Client: The target is autophagy-related protein 101 from Adineta steineri. The site mixes aromatic and aliphatic side chains with exposed backbone and several acids, so a minibinder must cover greasy surface while satisfying polar groups.

Target: MNARSQTFEFAIEGRQIAEVISCMFHTILFHRCVGKYNTKGSDNYSVGTLGYTDIDCDYTDFTYIVTTSQELQQTISDKINQFQDKLRLSGLNSSGQITLEFYQKKKSGWMFKPEEIPWEIWTIKIEQMQLSSENERQFMREKLSDVLAERVFQITEIINKPDYVPKPPHLSELDLVFDTSYTDIQPYLFKINFSDTPTIANHVRTILKEAFNTSL

Starting binder: MKEFTVAEILELVDKALERKGYNPDVLIAYRAKRPYYVSFSPDDEFIFISAKDVETLLKEVFRRLEER

This is the structural model for those sequences.
């Protein structure tokens, strides 16, 4: 089974990394969460209503929606901040990537842990930039807003045509598809992983330089 | 001079879809600088709208729904 995979690239300042990834991941997760299930018996359940609220970005003029789950927001924030901190400690022009991977569990036999099978992977590649003036920072602040608008559009366009979203399971199998550990929502099972200094990031930096130089 | 939040825009579009007989199926709403954005998918047809203010956005939402 091959997972669907999407990759987005950003060249941004270190202080913008966390809010850009937060915008991207929460936009994706808005469509990958359900309300907490209520049981009515051994075989039946119902799904609660999801709430949502605005988040204003600090370093670009952009407002996006998040699901009103404090547990989810904290989980996402913890991973994103670890990634941002790692990239910023690696110094100027550092690069890396962070992934949001949705998976499901499949029973793999009597003595083994369930196999984790990815069905959708979102990769965000970051090249950390150093801008030399406040004028450059103001320009990039405005440009980043336009870039985020385009990226959020792309996410919704992709999500609107799902090929591989797992079907709702029987109540006894909820934990094969959803993370049932949250008290307020049930996201699809997901993992967030990250790394810094991949070879691909260096190629992205070169491509962006060439794109800026050839935009005439 | 009262501005709607992006969440309130999403709610209004959801209600407009429901009144036309669709499941509320708003995909997302967001704001970038002045423009407001909303996308929704009645009958699996992707619709994307942007406008400089909420009034213009909602007029366009209703116009697109009337065409159906």
């Amino acid at each position: 089974m091959n997972a669907r995979s999407q990759t987005f690239e950003f060249a941004i300042e270190g202080r913008q990394i966390a809010e850009v990834i937060s915008c991207m991941f929460h936009t994706i997760l808005f469509h990958r969460c359900v309300g907490k299930y209520n049981t009515k018996g051994s075989d039946n359940y119902s799904v609660g209503t999801l709430g949502y609220t605005d988040i204003d970005c600090d370093y670009t003029d952009f407002t996006y929606i998040v699901t009103t789950s404090q547990e989810l927001q904290q989980t996402i924030s913890d991973k994103i901040n670890q990634f941002q901190d790692k990239l910023r400690l690696s110094g100027l022009n550092s690069s890396g990537q962070i992934t949001l991977e949705f998976y499901q569990k499949k029973k793999s036999g009597w003595m083994f842990k369930p196999e984790e099978i990815p069905w959708e992977i979102w990769t965000i590649k970051i090249e950390q930039m150093q801008l030399s003036s406040e004028n450059e920072r103001q320009f990039m602040r405005e440009k980043l807003s336009d870039v985020l608008a385009e990226r959020v559009f792309q996410i919704t366009e992709i999500i609107n045509k799902p090929d591989y979203v797992p079907k709702p399971p029987h109540l006894s199998e909820l934990d094969l598809v959803f993370d049932t550990s949250y008290t307020d929502i049930q996201p699809y099972l997901f993992k967030i992983n990250f790394s810094d200094t991949p070879t691909i990031a260096n190629h992205v930096r070169t491509i962006l330089k060439e794109a800026f130089n050839t935009s005439l | 001079m009262k501005e709607f939040t992006v969440a309130e825009i999403l709610e209004l579009v959801d209600k407009a879809l429901e009144r036309k007989g669709y499941n509320p199926d708003v995909l997302i709403a967001y704001r970038a600088k002045r423009p407001y954005y909303v996308s929704f998918s009645p009958d699996d047809e992707f619709i994307f709208i942007s406008a400089k203010d909420v009034e213009t956005l909602l007029k366009e939402v209703f116009r697109r729904l009337e065409e159906r």

Consultant: Every structure and outcome here is computed rather than measured, with binding judged from predicted interfaces.

Client: The binder's Lys33 pairs backbones with target Asp61, touches Ser145 and forms a salt bridge with Asp146. Is K33E bad news for binding?

Consultant: Yes, very bad news in the prediction, with no reliable binding mode. Glutamate probably turns attraction to this acidic patch into repulsion.

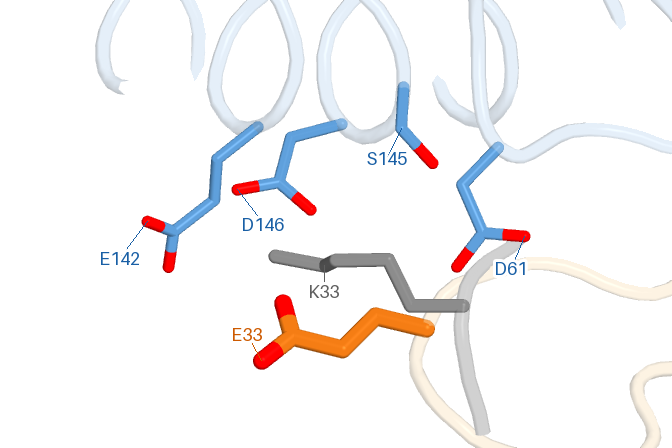
K33E beside target Asp61, Glu142, Ser145 and Asp146, with the old side chain gray, the new orange and target residues blue. Throughout, dashed lines are the polar contacts of just the one model drawn; the text goes by what most predictions agree on, which may be fewer bonds.

Client: Glu11, on the binder's first helix, only grazes target Tyr52. Should E11R bind worse than the incumbent, our best design so far?

Consultant: Yes, it is predicted to bind worse. Arginine packs against Tyr52, and binder Lys33 gains a backbone hydrogen bond to target Ser145, so the contacts don't explain the decline.

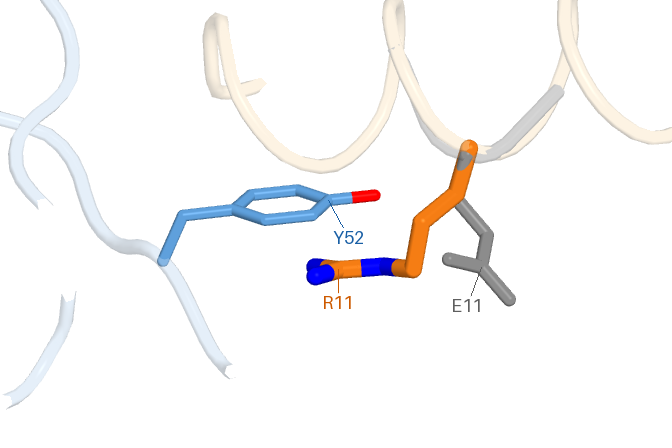
E11R beside target Tyr52.

Client: L27R+K33R+I47Y changes the binder's Lys33 and two strand residues: Leu27, which touches target His31 and Asn160, and Ile47, which has no steady partner. Might it bind more poorly?

Consultant: No, it is expected to bind better and becomes the incumbent. Arg27 keeps a backbone hydrogen bond to target His31 and lies against Phe30. Arg33 forms a salt bridge with target Glu142, while Tyr47 finds no lasting contact. Binder Glu11 and Asp14 gain hydrogen bonds to target Tyr52. Arginine's reach and charge may suit this surface, but no single mutation can take the credit.

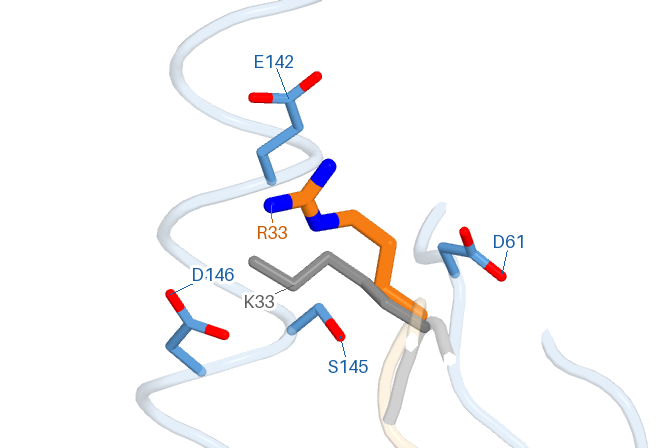
K33R beside target Asp61, Glu142, Ser145 and Asp146.

Client: The binder's helical Ala7 sits against target Tyr52 and Thr53, its backbone hydrogen-bonded to Asp54. Does A7T make a weaker binder?

Consultant: Yes, weaker as modelled. Threonine adds hydrogen bonds to Asp54 but loses the Thr53 contact, and binder Glu11 loses its bond to target Tyr52. A branched side chain may shift the closely seated helix.

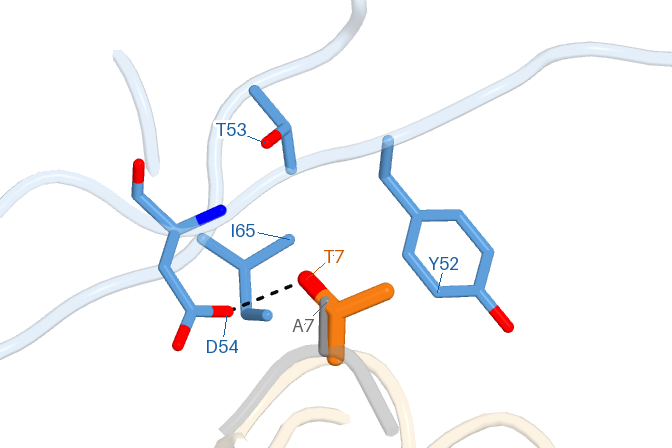
A7T beside target Tyr52, Thr53 and Asp54.

Client: The binder's strand residue Tyr30 nestles among target Phe62, Ala149 and Val152, hydrogen-bonding to Ala149's backbone. In the binder's loops, Asp25 brushes target His31 and Asp43 has no regular partner. Is D25V+Y30D+D43Q bad news?

Consultant: Yes, predicted binding is far worse, and no convincing complex forms. Replacing a ring with a charge in a hydrophobic patch is a plausible cause, though the other mutations may contribute.

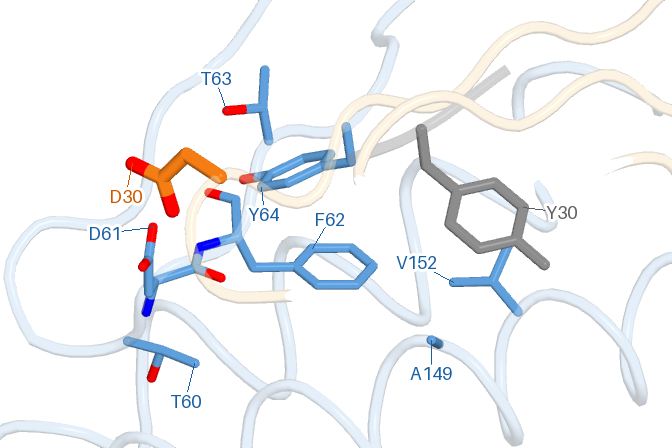
Y30D overlaid on the earlier pose, near target Phe62, Ala149 and Val152.

Client: Binder Arg27 contacts target Phe30 and His31. In deciding what to keep, should we expect R27E to trail the incumbent?

Consultant: Yes, by a wide computed margin, with no dependable placement. Leucine and arginine both fit here, so glutamate's negative charge or smaller nonpolar surface is the likely problem.

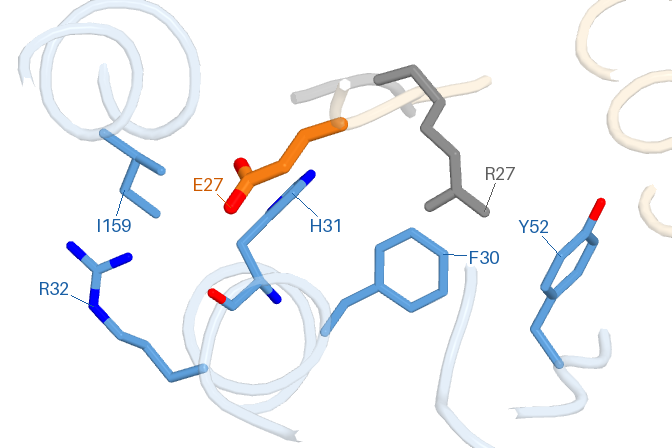
R27E overlaid on the earlier pose, near target Phe30, His31 and Arg32.

Client: Binder Leu10 rests on target Phe30 and Tyr52, binder Asp14 hydrogen-bonds to that tyrosine, and binder Phe48 meets target Phe153. Might L10I+D14A+F48Y bind more poorly?

Consultant: Yes, much poorer binding is expected, and the pose is uncertain. Reshaped packing, a lost hydrogen bond or an added hydroxyl could each be responsible.

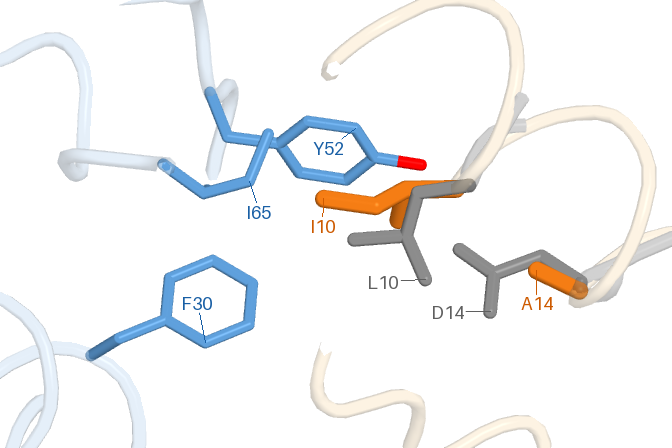
L10I and D14A overlaid on the earlier pose, near target Phe30, Tyr52 and Ile65.

Client: Ile28, on the binder's first strand, touches target Phe30, His31, Ile65 and Thr156. Does I28N weaken binding?

Consultant: No, it is predicted to strengthen it, and joins the incumbent. Asparagine keeps only the His31 contact, and binder Arg33 loses its backbone pairing with target Asp61. However, binder Thr5 and Val6 gain contacts with target Asp54, and binder Leu10 reaches target Ile65. Removing isoleucine's bulk may let the helix settle closer.

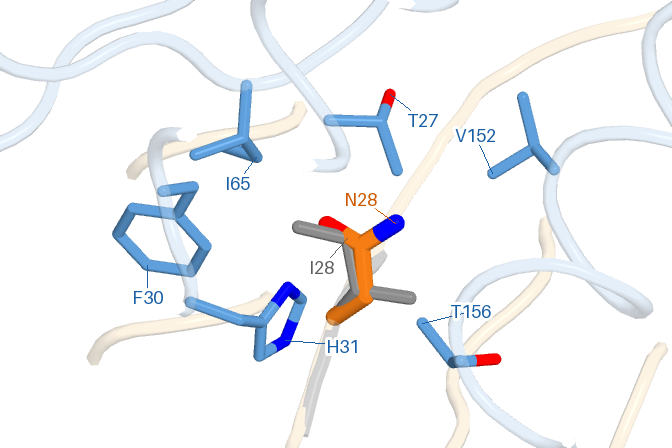
I28N beside target Phe30, His31, Ile65 and Thr156.

Client: Binder Leu10 now touches target Phe30, Tyr52 and Ile65. Is L10V bad news?

Consultant: Yes, modelled binding falls sharply, leaving no trustworthy pose. Valine is probably too short to fill this hydrophobic cluster, and it suits helices less well.

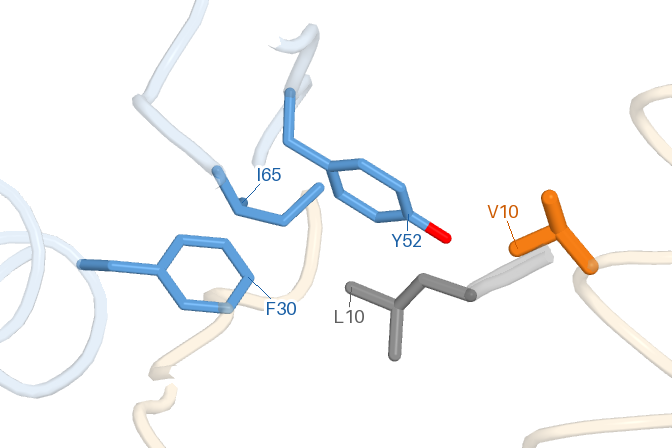
L10V overlaid on the earlier pose, near target Phe30, Tyr52 and Ile65.

Client: The binder's loop residue Asp25 hardly reaches target His31. Should D25K bind worse than the incumbent?

Consultant: Yes, far worse by prediction. Lysine finds no stable partner, and binder Thr5, Glu11 and Asn28 lose contacts with target Asp54, Tyr52 and His31, respectively. Reversing the charge may disturb the loop and shift the binder.

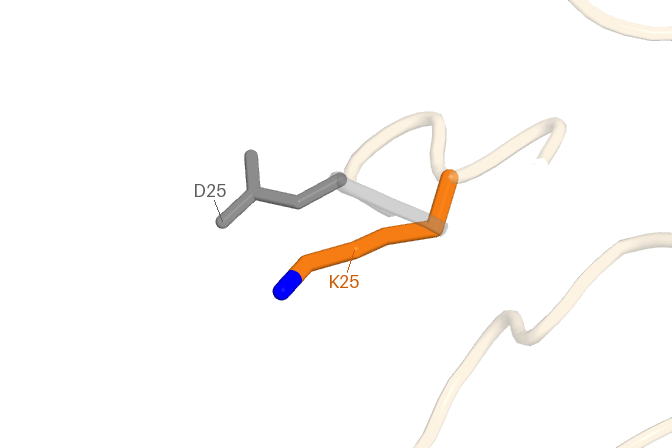
D25K, with the old binder overlaid on the new pose.

Client: Asp44, in another binder loop, makes no consistent target contact. Might D44L bind more poorly?

Consultant: Yes, far poorer binding is expected, without a credible docked arrangement. The contacts don't explain this; aspartate may support the loop's shape.

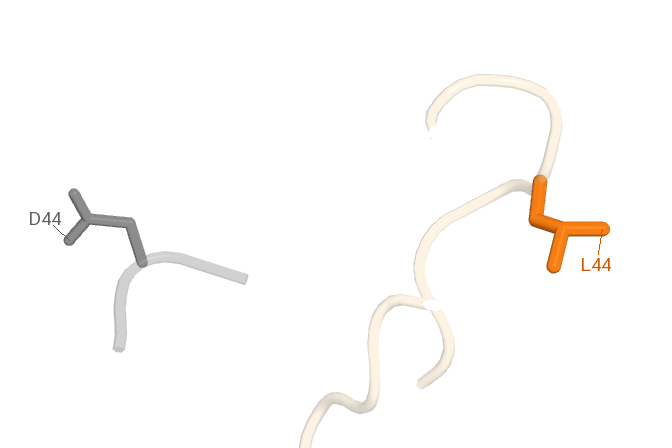
D44L overlaid on the earlier pose.

Client: Binder Arg31 pairs its strand backbone with target Thr63. Does R31N make a weaker binder?

Consultant: Yes, much weaker as computed, with no settled pose. Asparagine could make the same backbone bond, but it favors strands less and removes a positive charge near target Asp61. Either might matter.

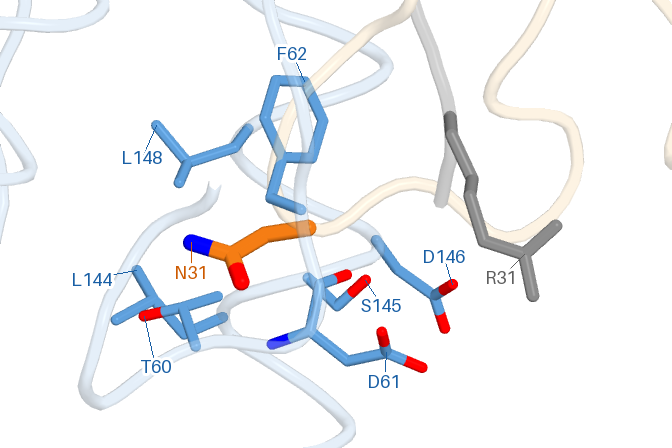
R31N overlaid on the earlier pose, near target Thr60, Asp61 and Phe62.

Client: Ala29, on the same binder strand, skims target Tyr64 and Ile65. Is A29M bad news?

Consultant: Yes, the predicted loss is large. Methionine still only skims them, while binder Thr5, Val6 and Ala7 all lose hydrogen bonds to target Asp54. The extra bulk may pry the helix's tip away.

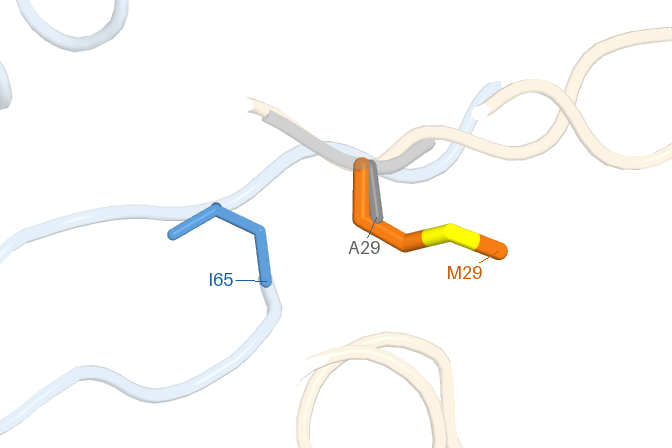
A29M beside target Ile65.

Client: The binder's loop residue Phe46 covers target Phe153, Thr156, Glu157 and Asn160. Should F46I fall behind the incumbent?

Consultant: No, it is predicted to bind better and is carried forward. Isoleucine keeps those partners, binder Ser39 now touches target Phe153, and binder Asp44's backbone hydrogen-bonds to target Asn160. A smaller hydrophobic residue may let the loop approach this helix more closely.

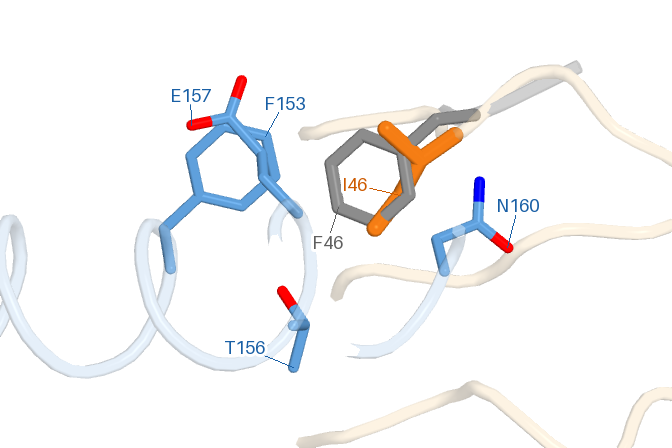
F46I beside target Phe153, Thr156, Glu157 and Asn160.

Client: The binder's loop residue Val26 leans on target Asn160. Might V26E bind more poorly?

Consultant: Yes, much poorer binding is expected, and no clear pose emerges. Partly burying a carboxylate there is probably costly.

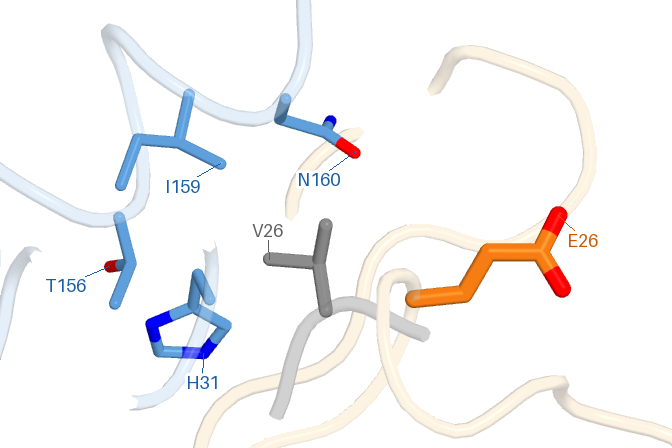
V26E overlaid on the earlier pose, near target His31, Ile159 and Asn160.

Client: Binder Ala7 still contacts target Tyr52, Thr53 and Asp54. Does A7T weaken the present incumbent?

Consultant: Yes, greatly, according to the prediction. Threonine adds a bond to Asp54 but again loses Thr53. Binder Thr5 releases target Asp54, and binder Leu10 leaves target Phe30 and Ile65. New hydrogen bonds from binder Arg27 and Asn28 apparently cannot compensate for a displaced helix.

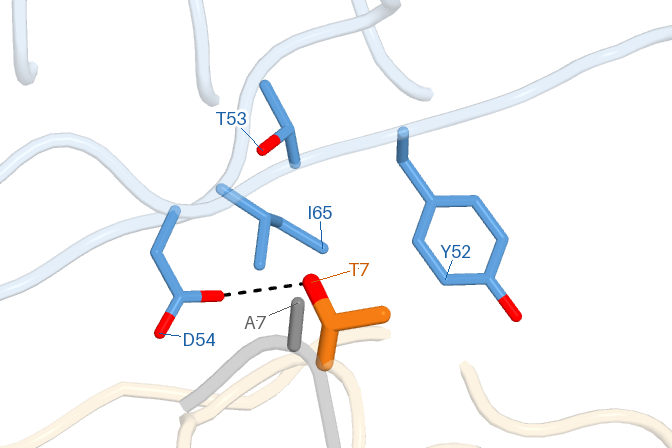
A7T beside target Tyr52, Thr53, Asp54 and Ile65.

Client: Which design is best overall?

Consultant: The one carrying L27R+I28N+K33R+F46I+I47Y, which has a confidently modelled interface and is predicted to bind far better than the start.

Its sequence: MKEFTVAEILELVDKALERKGYNPDVRNAYRARRPYYVSFSPDDEIYFISAKDVETLLKEVFRRLEER

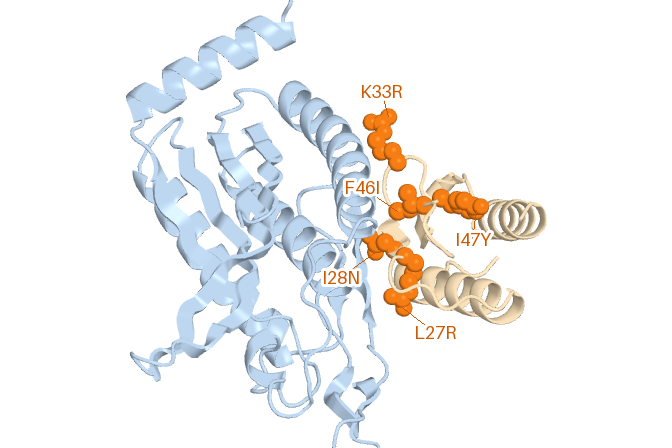
The final complex, with the target pale blue, the binder pale orange and side chains that differ from the start as orange spheres.

Client: What does this target want from a binder?

Consultant: The predictions favor a closely seated helix, with binder Thr5, Val6 and a small Ala7 hydrogen-bonding to target Asp54, and leucine at 10 reaching target Phe30, Tyr52 and Ile65. Along the binder's strand, they favor Arg27 and Asn28 beside target His31, a small Ala29, Tyr30 against target Phe62 and Val152, and Arg31 paired with target Thr63. Binder position 33 suits a positive charge facing target Glu142 and Asp146, while the binder's hydrophobic Ile46 and Phe48 cover target Phe153.

They disfavor glutamate at binder positions 26, 27 and 33, extra bulk at 7 or 29, and shorter side chains at 10 or 31. They also favor keeping the binder's loop residues Asp25 and Asp44, however little those side chains touch the target.